# Fitting an antibody to the alanine-rich loops of a DUF2190 protein

A surface rich in alanine and glycine gives an antibody few side chains to grip. The target, a bacterial DUF2190 family protein, poses this problem in a site built largely of loops, where small residues and exposed backbone lie among scattered polar and charged groups.

Target sequence: MASGPAKFVQEGGSIDYTPGADVLVGAVVVQADLIGITQAPIKAGQLGSIAVTGVFDFNKAVGAGSAIPAGTLTYWDAAAQNATKNAAAGANKLIGKAVKATVDADTIVRVRLQQ

Starting antibody Fv: VH: EVQLVQSGAEVKKPGASVKVSCKASGYTFIDYEIYWVRQAPGQGLEWIGEIFTFDGSTNFNEKFKSRATLTVDTSTSTAYLELSSLRSEDTAVYYCARLVREFYWGQGTLVTVSS VL: DIQMTQSPSSLSASVGDRVTITCKASQNIDKYLAWFQQKPGKAPKGLIRSADTLLSGVPSRFSGSGSGTDFTLTISSLQPEDFATYYCQQTRSTTHTFGQGTKVEIK

Co-folded model of the target and the binder:
């Protein structure tokens, strides 16, 4: 039987990533609409990986109206380096859904990656 | 197949209130915020505010904050804008929009405020 | 509030011309800018999100560029259906704001 136009490569929990500058562990990497998380430091030009599945704690915006309810879509504000419920008309890229409710004062939100 | 369908045109007297509805279909209503924008005759677009449909929280243009109320009814997938203490300068076409991933606009609702 | 100033206010161009519209923010908005097209009597239509990302179904002759305070919408070869008013919108702050609009007329 001939195979179709697609072939299995890997499970896909992490994917290859070669940064243009040094990145630390826990960096949020945005590739168009894809979000990935470094789990080790990667030197500029070196092949590393980013996690594209899993549950991660993200820094969260604080203040009035910033609470992120459980089950809601949560976005990455790359300029502020914070997770937020505000999509900002698509300027903030989707991380996934919050798995636990937060209050305005929380500085961390737990999000399951979902693209 | 995403659609935002707004209620029909309104004629109001100064001092009255108006409530415009925006019924969403073709997507999971509570996943995405709804924006409200108006346009006076011959004028540009003016952002009124947004409502986060999951929890009902809002952000407003300060100009409207004292007179505008945004609400949602998740059982009918409908967002509402209520504007009180109407003045002649509130005569405009009022739009709802979902501006996340792809951008969708309602057809607009003309509100005319005249004596 | 962040002020958005578009220039020019209006322009006339011929079919096939390269048209450039600018949008200037009163403070840094990074790439938190969207572009919209509106034809008379119609709701606005999204063209570009995040300053430079073309929305689905938008012809490739439209492009956006810029970051910080200065942004540009370009139509590489103007078509008759591009007669419209164009608006920019910043979404950096929680109070979103639109530019005043640029009317494009085709000769």
């Amino acid at each position: 039987m001939a195979s179709g136009p697609a072939k299995f490569v890997q499970e896909g929990g992490s994917i290859d990533y070669t940064p243009g500058a040094d990145v630390l562990v826990g960096a949020v990497v945005v590739q168009a609409d894809l979000i990935g998380i470094t789990q080790a430091p990667i030197k500029a030009g070196q092949l590393g990986s980013i996690a594209v599945t899993g549950v991660f704690d993200f820094n969260k915006a604080v203040g009035a109206g910033s609470a992120i309810p459980a089950g809601t879509l949560t976005y990455w504000d790359a300029a502020a380096q914070n997770a937020t419920k505000n999509a900002a008309a698509g300027a903030n890229k989707l991380i996934g859904k919050a798995v636990k409710a937060t209050v305005d004062a929380d500085t961390i939100v737990r999000v399951r990656l979902q693209q | 197949e995403v659609q935002l369908v707004q209620s029909g045109a309104e004629v109001k007297k100064p001092g009255a209130s108006v409530k415009v509805s925006c019924k969403a279909s073709g997507y999971t209503f509570i996943d995405y915020e709804i924006y409200w924008v108006r346009q006076a005759p011959g004028q540009g677009l003016e952002w009124i505010g947004e409502i986060f449909t999951f929890d009902g929280s809002t952000n407003f243009n300060e100009k409207f904050k004292s007179r505008a109320t945004l609400t949602v009814d998740t059982s009918t997938s409908t967002a509402y804008l209520e504007l009180s203490s109407l003045r002649s300068e509130d005569t405009a076409v009022y739009y709802c929009a979902r501006l996340v991933r792809e951008f969708y606009w309602g057809q607009g609702t003309l509100v005319t405020v005249s004596s | 509030d962040i002020q958005m100033t578009q220039s020019p206010s209006s322009l006339s161009a011929s079919v096939g011309d390269r048209v450039t519209i600018t949008c200037k923010a009163s403070q840094n908005i990074d790439k938190y800018l969207a572009w919209f097209q509106q034809k008379p009597g119609k709701a606005p239509k999204g063209l570009i999100r995040s300053a430079d990302t073309l929305l689905s179904g938008v012809p490739s002759r439209f492009s956006g560029s810029g970051s910080g305070t200065d942004f540009t919408l370009t139509i590489s070869s103007l078509q008759p259906e591009d007669f419209a008013t164009y608006y920019c919108q910043q979404t950096r702050s929680t109070t979103h704001t639109f530019g005043q609009g640029t009317k494009v007329e085709i000769k």

Numbering runs sequentially along each chain. Antibody residues are marked heavy or light, and all others belong to the target. The structures and binding outcomes here are computed, and none has been measured. Each trial is compared with the working design, the best so far.

## Trial 1: asparagine in place of light Thr94

This CDR-L3 change is predicted to leave binding about the same. Threonine has no steady target contact, and the slightly longer amide only grazes Asn86. The working design keeps threonine.

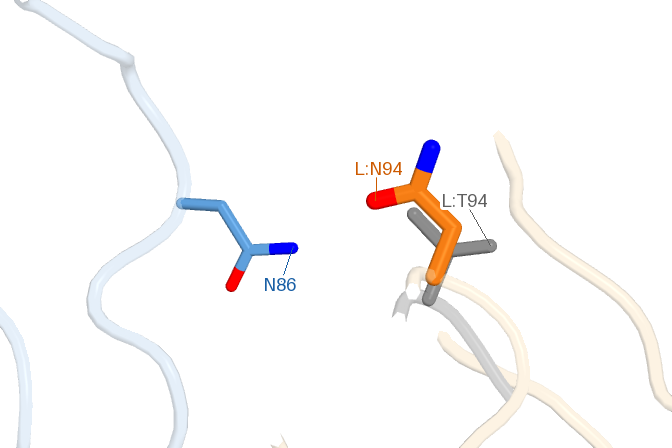
Asparagine in place of light Thr94 near Asn86, with the old side chain gray, the new one orange and target residues blue. Each close-up shows one of several predicted models, with close polar atoms joined by dashes; some don't hold up in repeat predictions, and the text doesn't count them.

## Trial 2: glutamine in place of heavy Glu33, tyrosine in place of light Asp30

Together, these CDR-H1 and CDR-L1 changes are predicted to boost binding. Glutamine keeps glutamate's hydrogen bond to the Ala87 backbone and also bonds to and rests against Asn86, as suits an amide that can both donate and accept. Tyrosine covers Ala79, which aspartate hardly reaches. Either change could account for the gain, and both enter the working design.

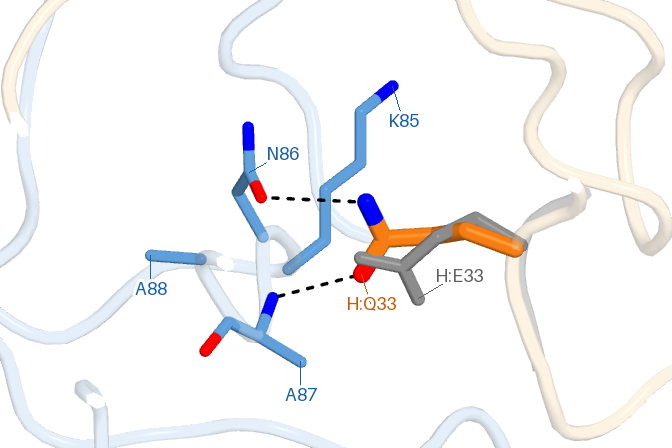
Glutamine in place of heavy Glu33, beside Lys85, Asn86, Ala87 and Ala88.

## Trial 3: glutamate in place of heavy Phe52, lysine in place of light Tyr32

The pair is computed to be highly unfavorable, and no reliable pose emerges. In the working design, heavy Phe52 of CDR-H2 lies against Lys85 and Asn86. Light Tyr32 of CDR-L1 hydrogen-bonds to Asp77 and Asn92 while packing against Ala88, Ala91 and Asn92. The new charges look complementary to Lys85 and Asp77, but probably cannot replace the rings' broad surfaces. Neither is kept.

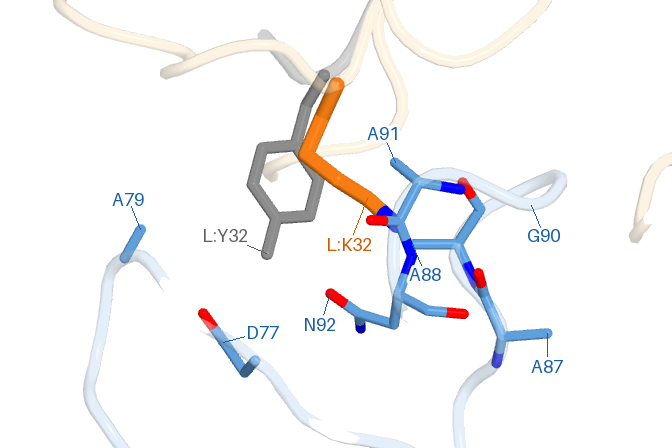
Lysine in place of light Tyr32, laid onto the earlier pose near Asp77, Ala88, Ala91 and Asn92.

## Trial 4: tyrosine in place of heavy Arg101

Predicted binding is essentially unchanged by this CDR-H3 change. Arginine only brushes Asp33 and Gly90, whereas tyrosine packs against Gly90, Lys93 and Leu94 and hydrogen-bonds to the backbone of Asn92 and Leu94. The contacts do not explain why this brings no gain. Arginine stays.

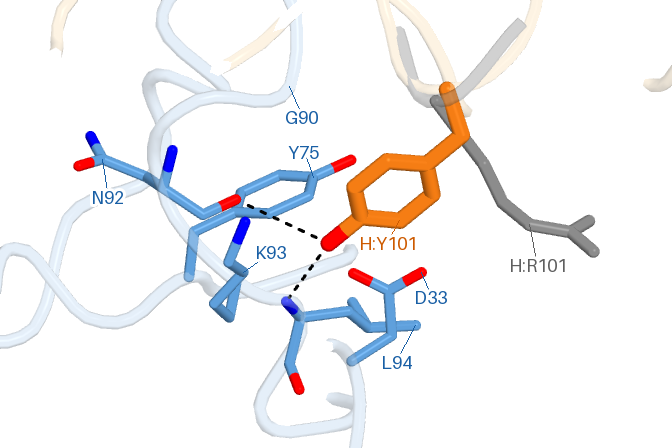
Tyrosine in place of heavy Arg101, near Gly90, Asn92, Lys93 and Leu94.

## Trial 5: tyrosine in place of heavy Phe103

This CDR-H3 change is computed to be favorable. The ring still rests on Ala89, and the residue now also hydrogen-bonds to that alanine's backbone. The added hydroxyl plausibly satisfies an exposed peptide group while the ring preserves the fit. Although heavy Gln33 loses its packing on Asn86 and light Arg49 its packing on Gly90, tyrosine joins the working design.

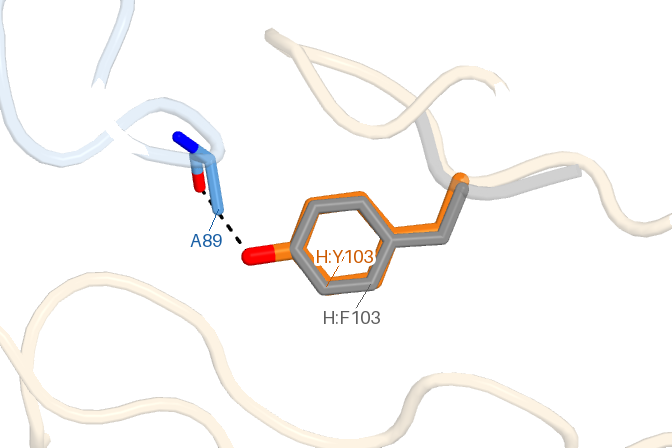
Tyrosine in place of heavy Phe103, beside Ala89.

## Trial 6: proline in place of heavy Tyr103

Proline here is predicted to diminish binding. It makes no lasting target contact, giving up both the packing and the hydrogen bond at Ala89. Heavy Tyr35 gains packing there, but heavy Gln33 and heavy Glu50 lose their bonds to the Asn86–Ala87 stretch. Proline's constrained backbone may shift the surrounding fit. Tyrosine remains.

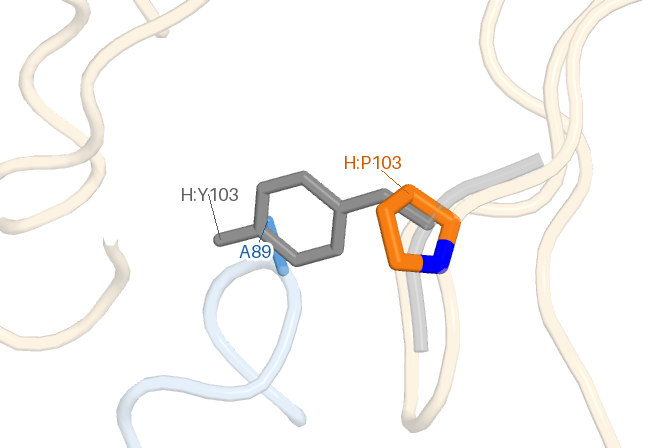
Proline in place of heavy Tyr103, near Ala89.

## Trial 7: arginine in place of heavy Glu50, leucine in place of heavy Phe54

These CDR-H2 changes are predicted to diminish binding sharply. Arginine still hydrogen-bonds to Asn86, and leucine keeps phenylalanine's contact with Pro69 while adding Thr72. Elsewhere, however, heavy Gln33 loses its bonds to Asn86 and Ala87, and heavy Tyr35 its bond to the Ala89 backbone. A longer, oppositely charged residue at heavy 50 may disturb these neighbors, though leucine could contribute. Both changes are dropped.

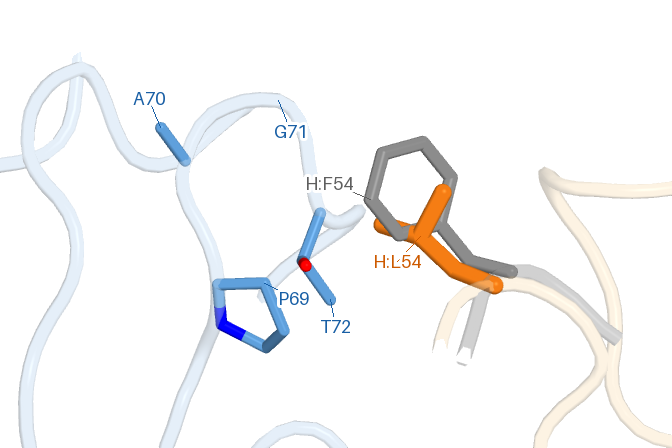
Leucine in place of heavy Phe54, near Pro69 and Thr72.

## Trial 8: tryptophan in place of light Arg92

On its own, this CDR-L3 change is computed to be strongly unfavorable, leaving the pose uncertain. Arginine forms a salt bridge with Asp77, which a bulky, neutral indole cannot reproduce. Lost charge pairing is a likely cause, perhaps along with crowding. The working design retains arginine.

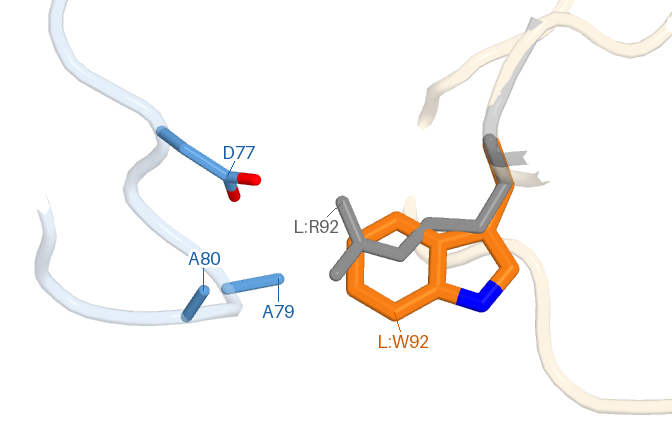
Tryptophan in place of light Arg92, near Asp77, Ala79 and Ala80.

## Trial 9: tryptophan in place of light Tyr32, methionine in place of light Thr91

Combined, these changes are predicted to diminish binding greatly, with no dependable pose. Light Thr91 in CDR-L3 normally hydrogen-bonds to the Ala88 backbone and nestles against Ala88 and Ala89, while light Tyr32 links Asp77 and Asn92. Both replacements are larger and lack a hydroxyl, so either might spoil a close polar fit. Neither is carried forward.

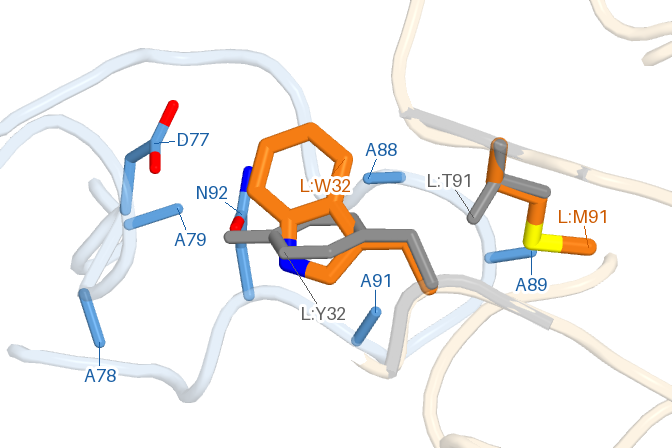
Tryptophan in place of light Tyr32 and methionine in place of light Thr91, laid onto the earlier pose near Asp77, Ala88, Ala89 and Asn92.

## Trial 10: methionine in place of heavy Tyr103, glycine in place of light Tyr30

The computed effect of this pair is very unfavorable. Methionine scarcely meets Ala89 and loses the backbone bond, while glycine leaves Ala79 uncovered. Light Arg49 regains packing on Gly90 but loses its salt bridge to Asp33, and the bonds from heavy Glu50 to Asn86 and light Ser50 to Gly90 disappear. Removing the rings seems to loosen the wider interface, so both tyrosines stay.

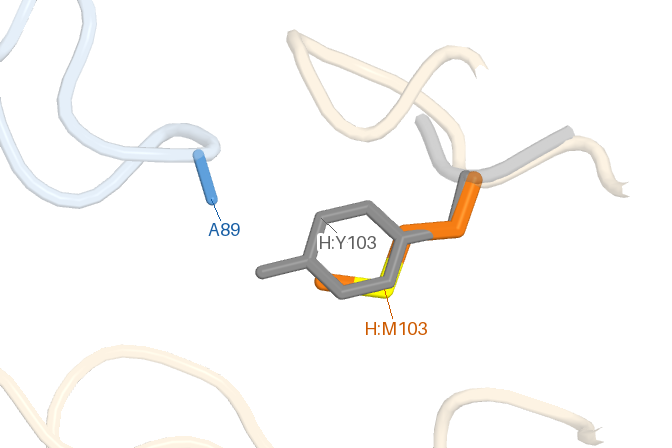
Methionine in place of heavy Tyr103, near Ala89.

## Trial 11: tyrosine in place of heavy Leu99, arginine in place of light Tyr30

These changes are predicted to diminish binding markedly, and the complex cannot be placed with confidence. In the working design, heavy Leu99 of CDR-H3 touches Ala89 and light Tyr30 covers Ala79. A larger ring may crowd the first site, and a charged side chain may suit the second poorly. Their effects cannot be separated, and both are set aside.

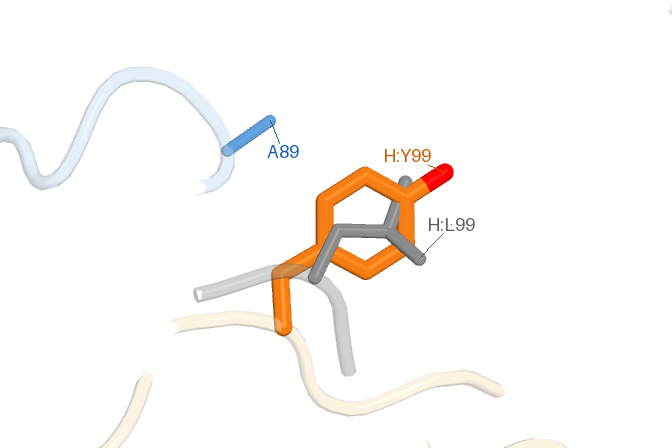
Tyrosine in place of heavy Leu99, near Ala89.

## Trial 12: arginine in place of heavy Phe54

This CDR-H2 change is predicted to boost binding. Phenylalanine contacts Pro69, whereas arginine extends along Pro69, Gly71 and Thr72 and hydrogen-bonds to the Gly71 backbone. No salt bridge appears, so the benefit probably comes from a long side chain that both packs and donates a hydrogen bond. Arginine enters the working design.

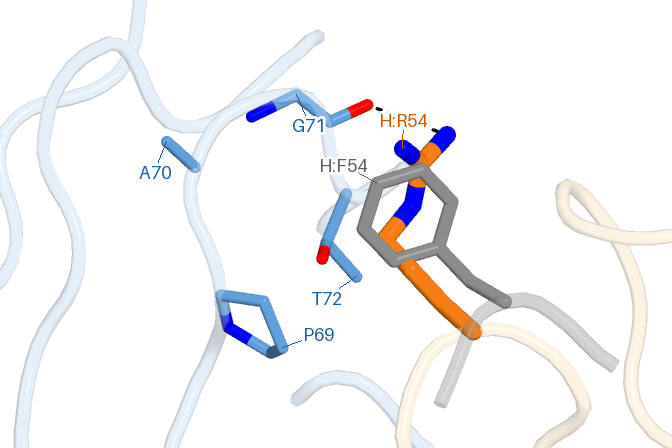
Arginine in place of heavy Phe54, along Pro69, Ala70, Gly71 and Thr72.

## Trial 13: asparagine in place of heavy Arg54, alanine in place of light Tyr32

This combination is computed to be severely unfavorable and yields no trustworthy pose. Asparagine is probably too short to span Pro69 to Thr72 as arginine does. Alanine has neither tyrosine's ring to meet Ala88 and Ala91 nor its hydroxyl for Asp77 and Asn92. The working design is unchanged.

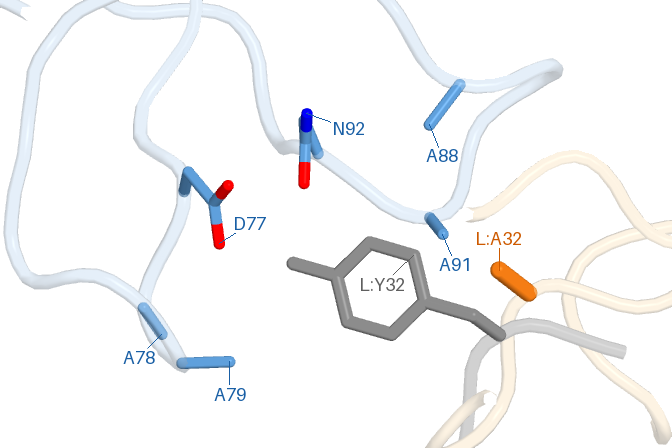
Alanine in place of light Tyr32, near Asp77, Ala88, Ala91 and Asn92.

## Trial 14: lysine in place of heavy Tyr32, asparagine in place of light Ser50

Together, these changes are predicted to diminish binding. In CDR-H1, lysine makes only glancing contact with Leu73, where tyrosine offers a flat surface. In CDR-L2, asparagine touches Ala91 but gives up serine's hydrogen bonds to Lys93 and the Gly90 backbone. Either loss could matter, and neither change is kept.

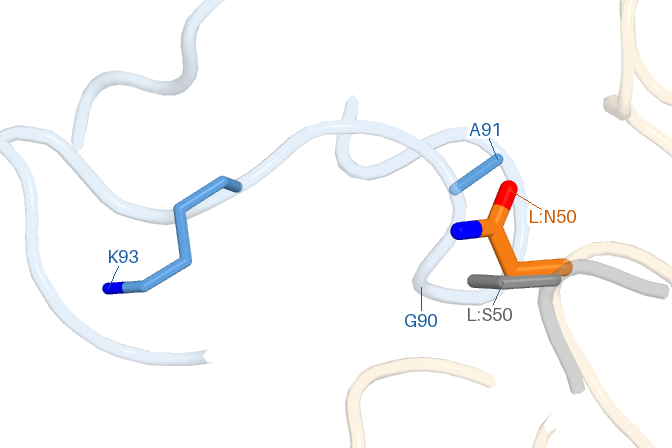
Asparagine in place of light Ser50, near Gly90, Ala91 and Lys93.

## Trial 15: tyrosine in place of heavy Arg54, arginine in place of heavy Tyr103

This exchange is predicted to diminish binding substantially. Tyrosine packs against Pro69 and Thr72, trading the Gly71 contacts for a bond to the Ala70 backbone. Arginine keeps the Ala89 backbone bond but loses the packing, and heavy Gln33 and heavy Glu50 again let go of the Asn86–Ala87 stretch. A hydrogen bond alone may be insufficient at heavy 103, though the change at heavy 54 could share the cost. Both are discarded.

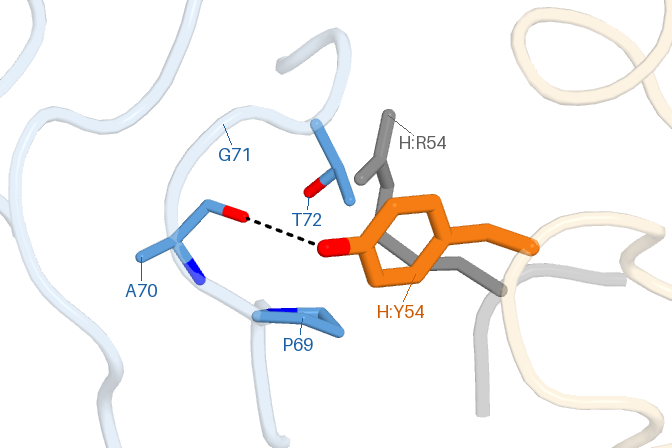
Tyrosine in place of heavy Arg54, near Pro69, Ala70, Gly71 and Thr72.

## The resulting design

The best design comes from trial 12. It carries glutamine in place of heavy Glu33, arginine in place of heavy Phe54, tyrosine in place of heavy Phe103 and tyrosine in place of light Asp30. Its interface is confidently modelled, and it is predicted to bind far better than the starting antibody.

Final antibody Fv: VH: EVQLVQSGAEVKKPGASVKVSCKASGYTFIDYQIYWVRQAPGQGLEWIGEIFTRDGSTNFNEKFKSRATLTVDTSTSTAYLELSSLRSEDTAVYYCARLVREYYWGQGTLVTVSS VL: DIQMTQSPSSLSASVGDRVTITCKASQNIYKYLAWFQQKPGKAPKGLIRSADTLLSGVPSRFSGSGSGTDFTLTISSLQPEDFATYYCQQTRSTTHTFGQGTKVEIK

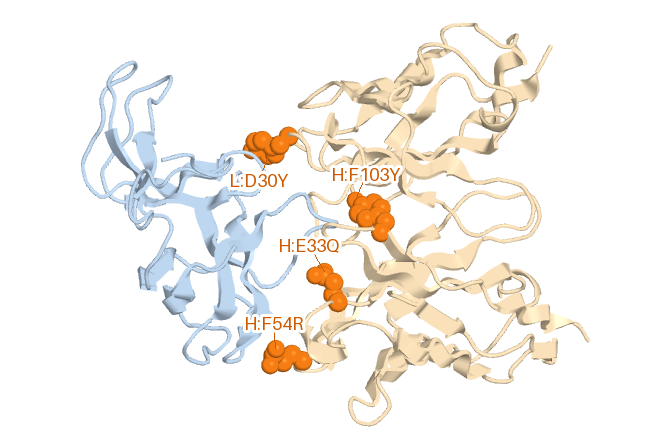
The final complex, with the target pale blue, the antibody pale orange and side chains that differ from the start as orange spheres.

## What this target wants from a binder

The predictions favor side chains that lie close against the target's small residues while hydrogen-bonding to its backbone. Single changes give the clearest support to tyrosine at heavy 103 for Ala89, arginine at heavy 54 for Pro69 through Thr72, and arginine at light 92 for Asp77.

Evidence from paired changes is less direct. It favors retaining the grip on Lys85 through Asn92: polar heavy Gln33 and heavy Glu50, aromatic heavy Phe52 and light Tyr32, nonpolar heavy Leu99, and the small hydroxyl-bearing light Ser50 and light Thr91. Tyrosines at light 30 and heavy 32 cover Ala79 and Leu73.

The predictions argue against proline at heavy 103 and tryptophan at light 92. They also suggest avoiding added bulk around Ala88 and Ala89, charge reversal at heavy 50, and removal of the rings that meet the target's alanines. Extra contacts at heavy 101 or light 94 bring no clear predicted gain.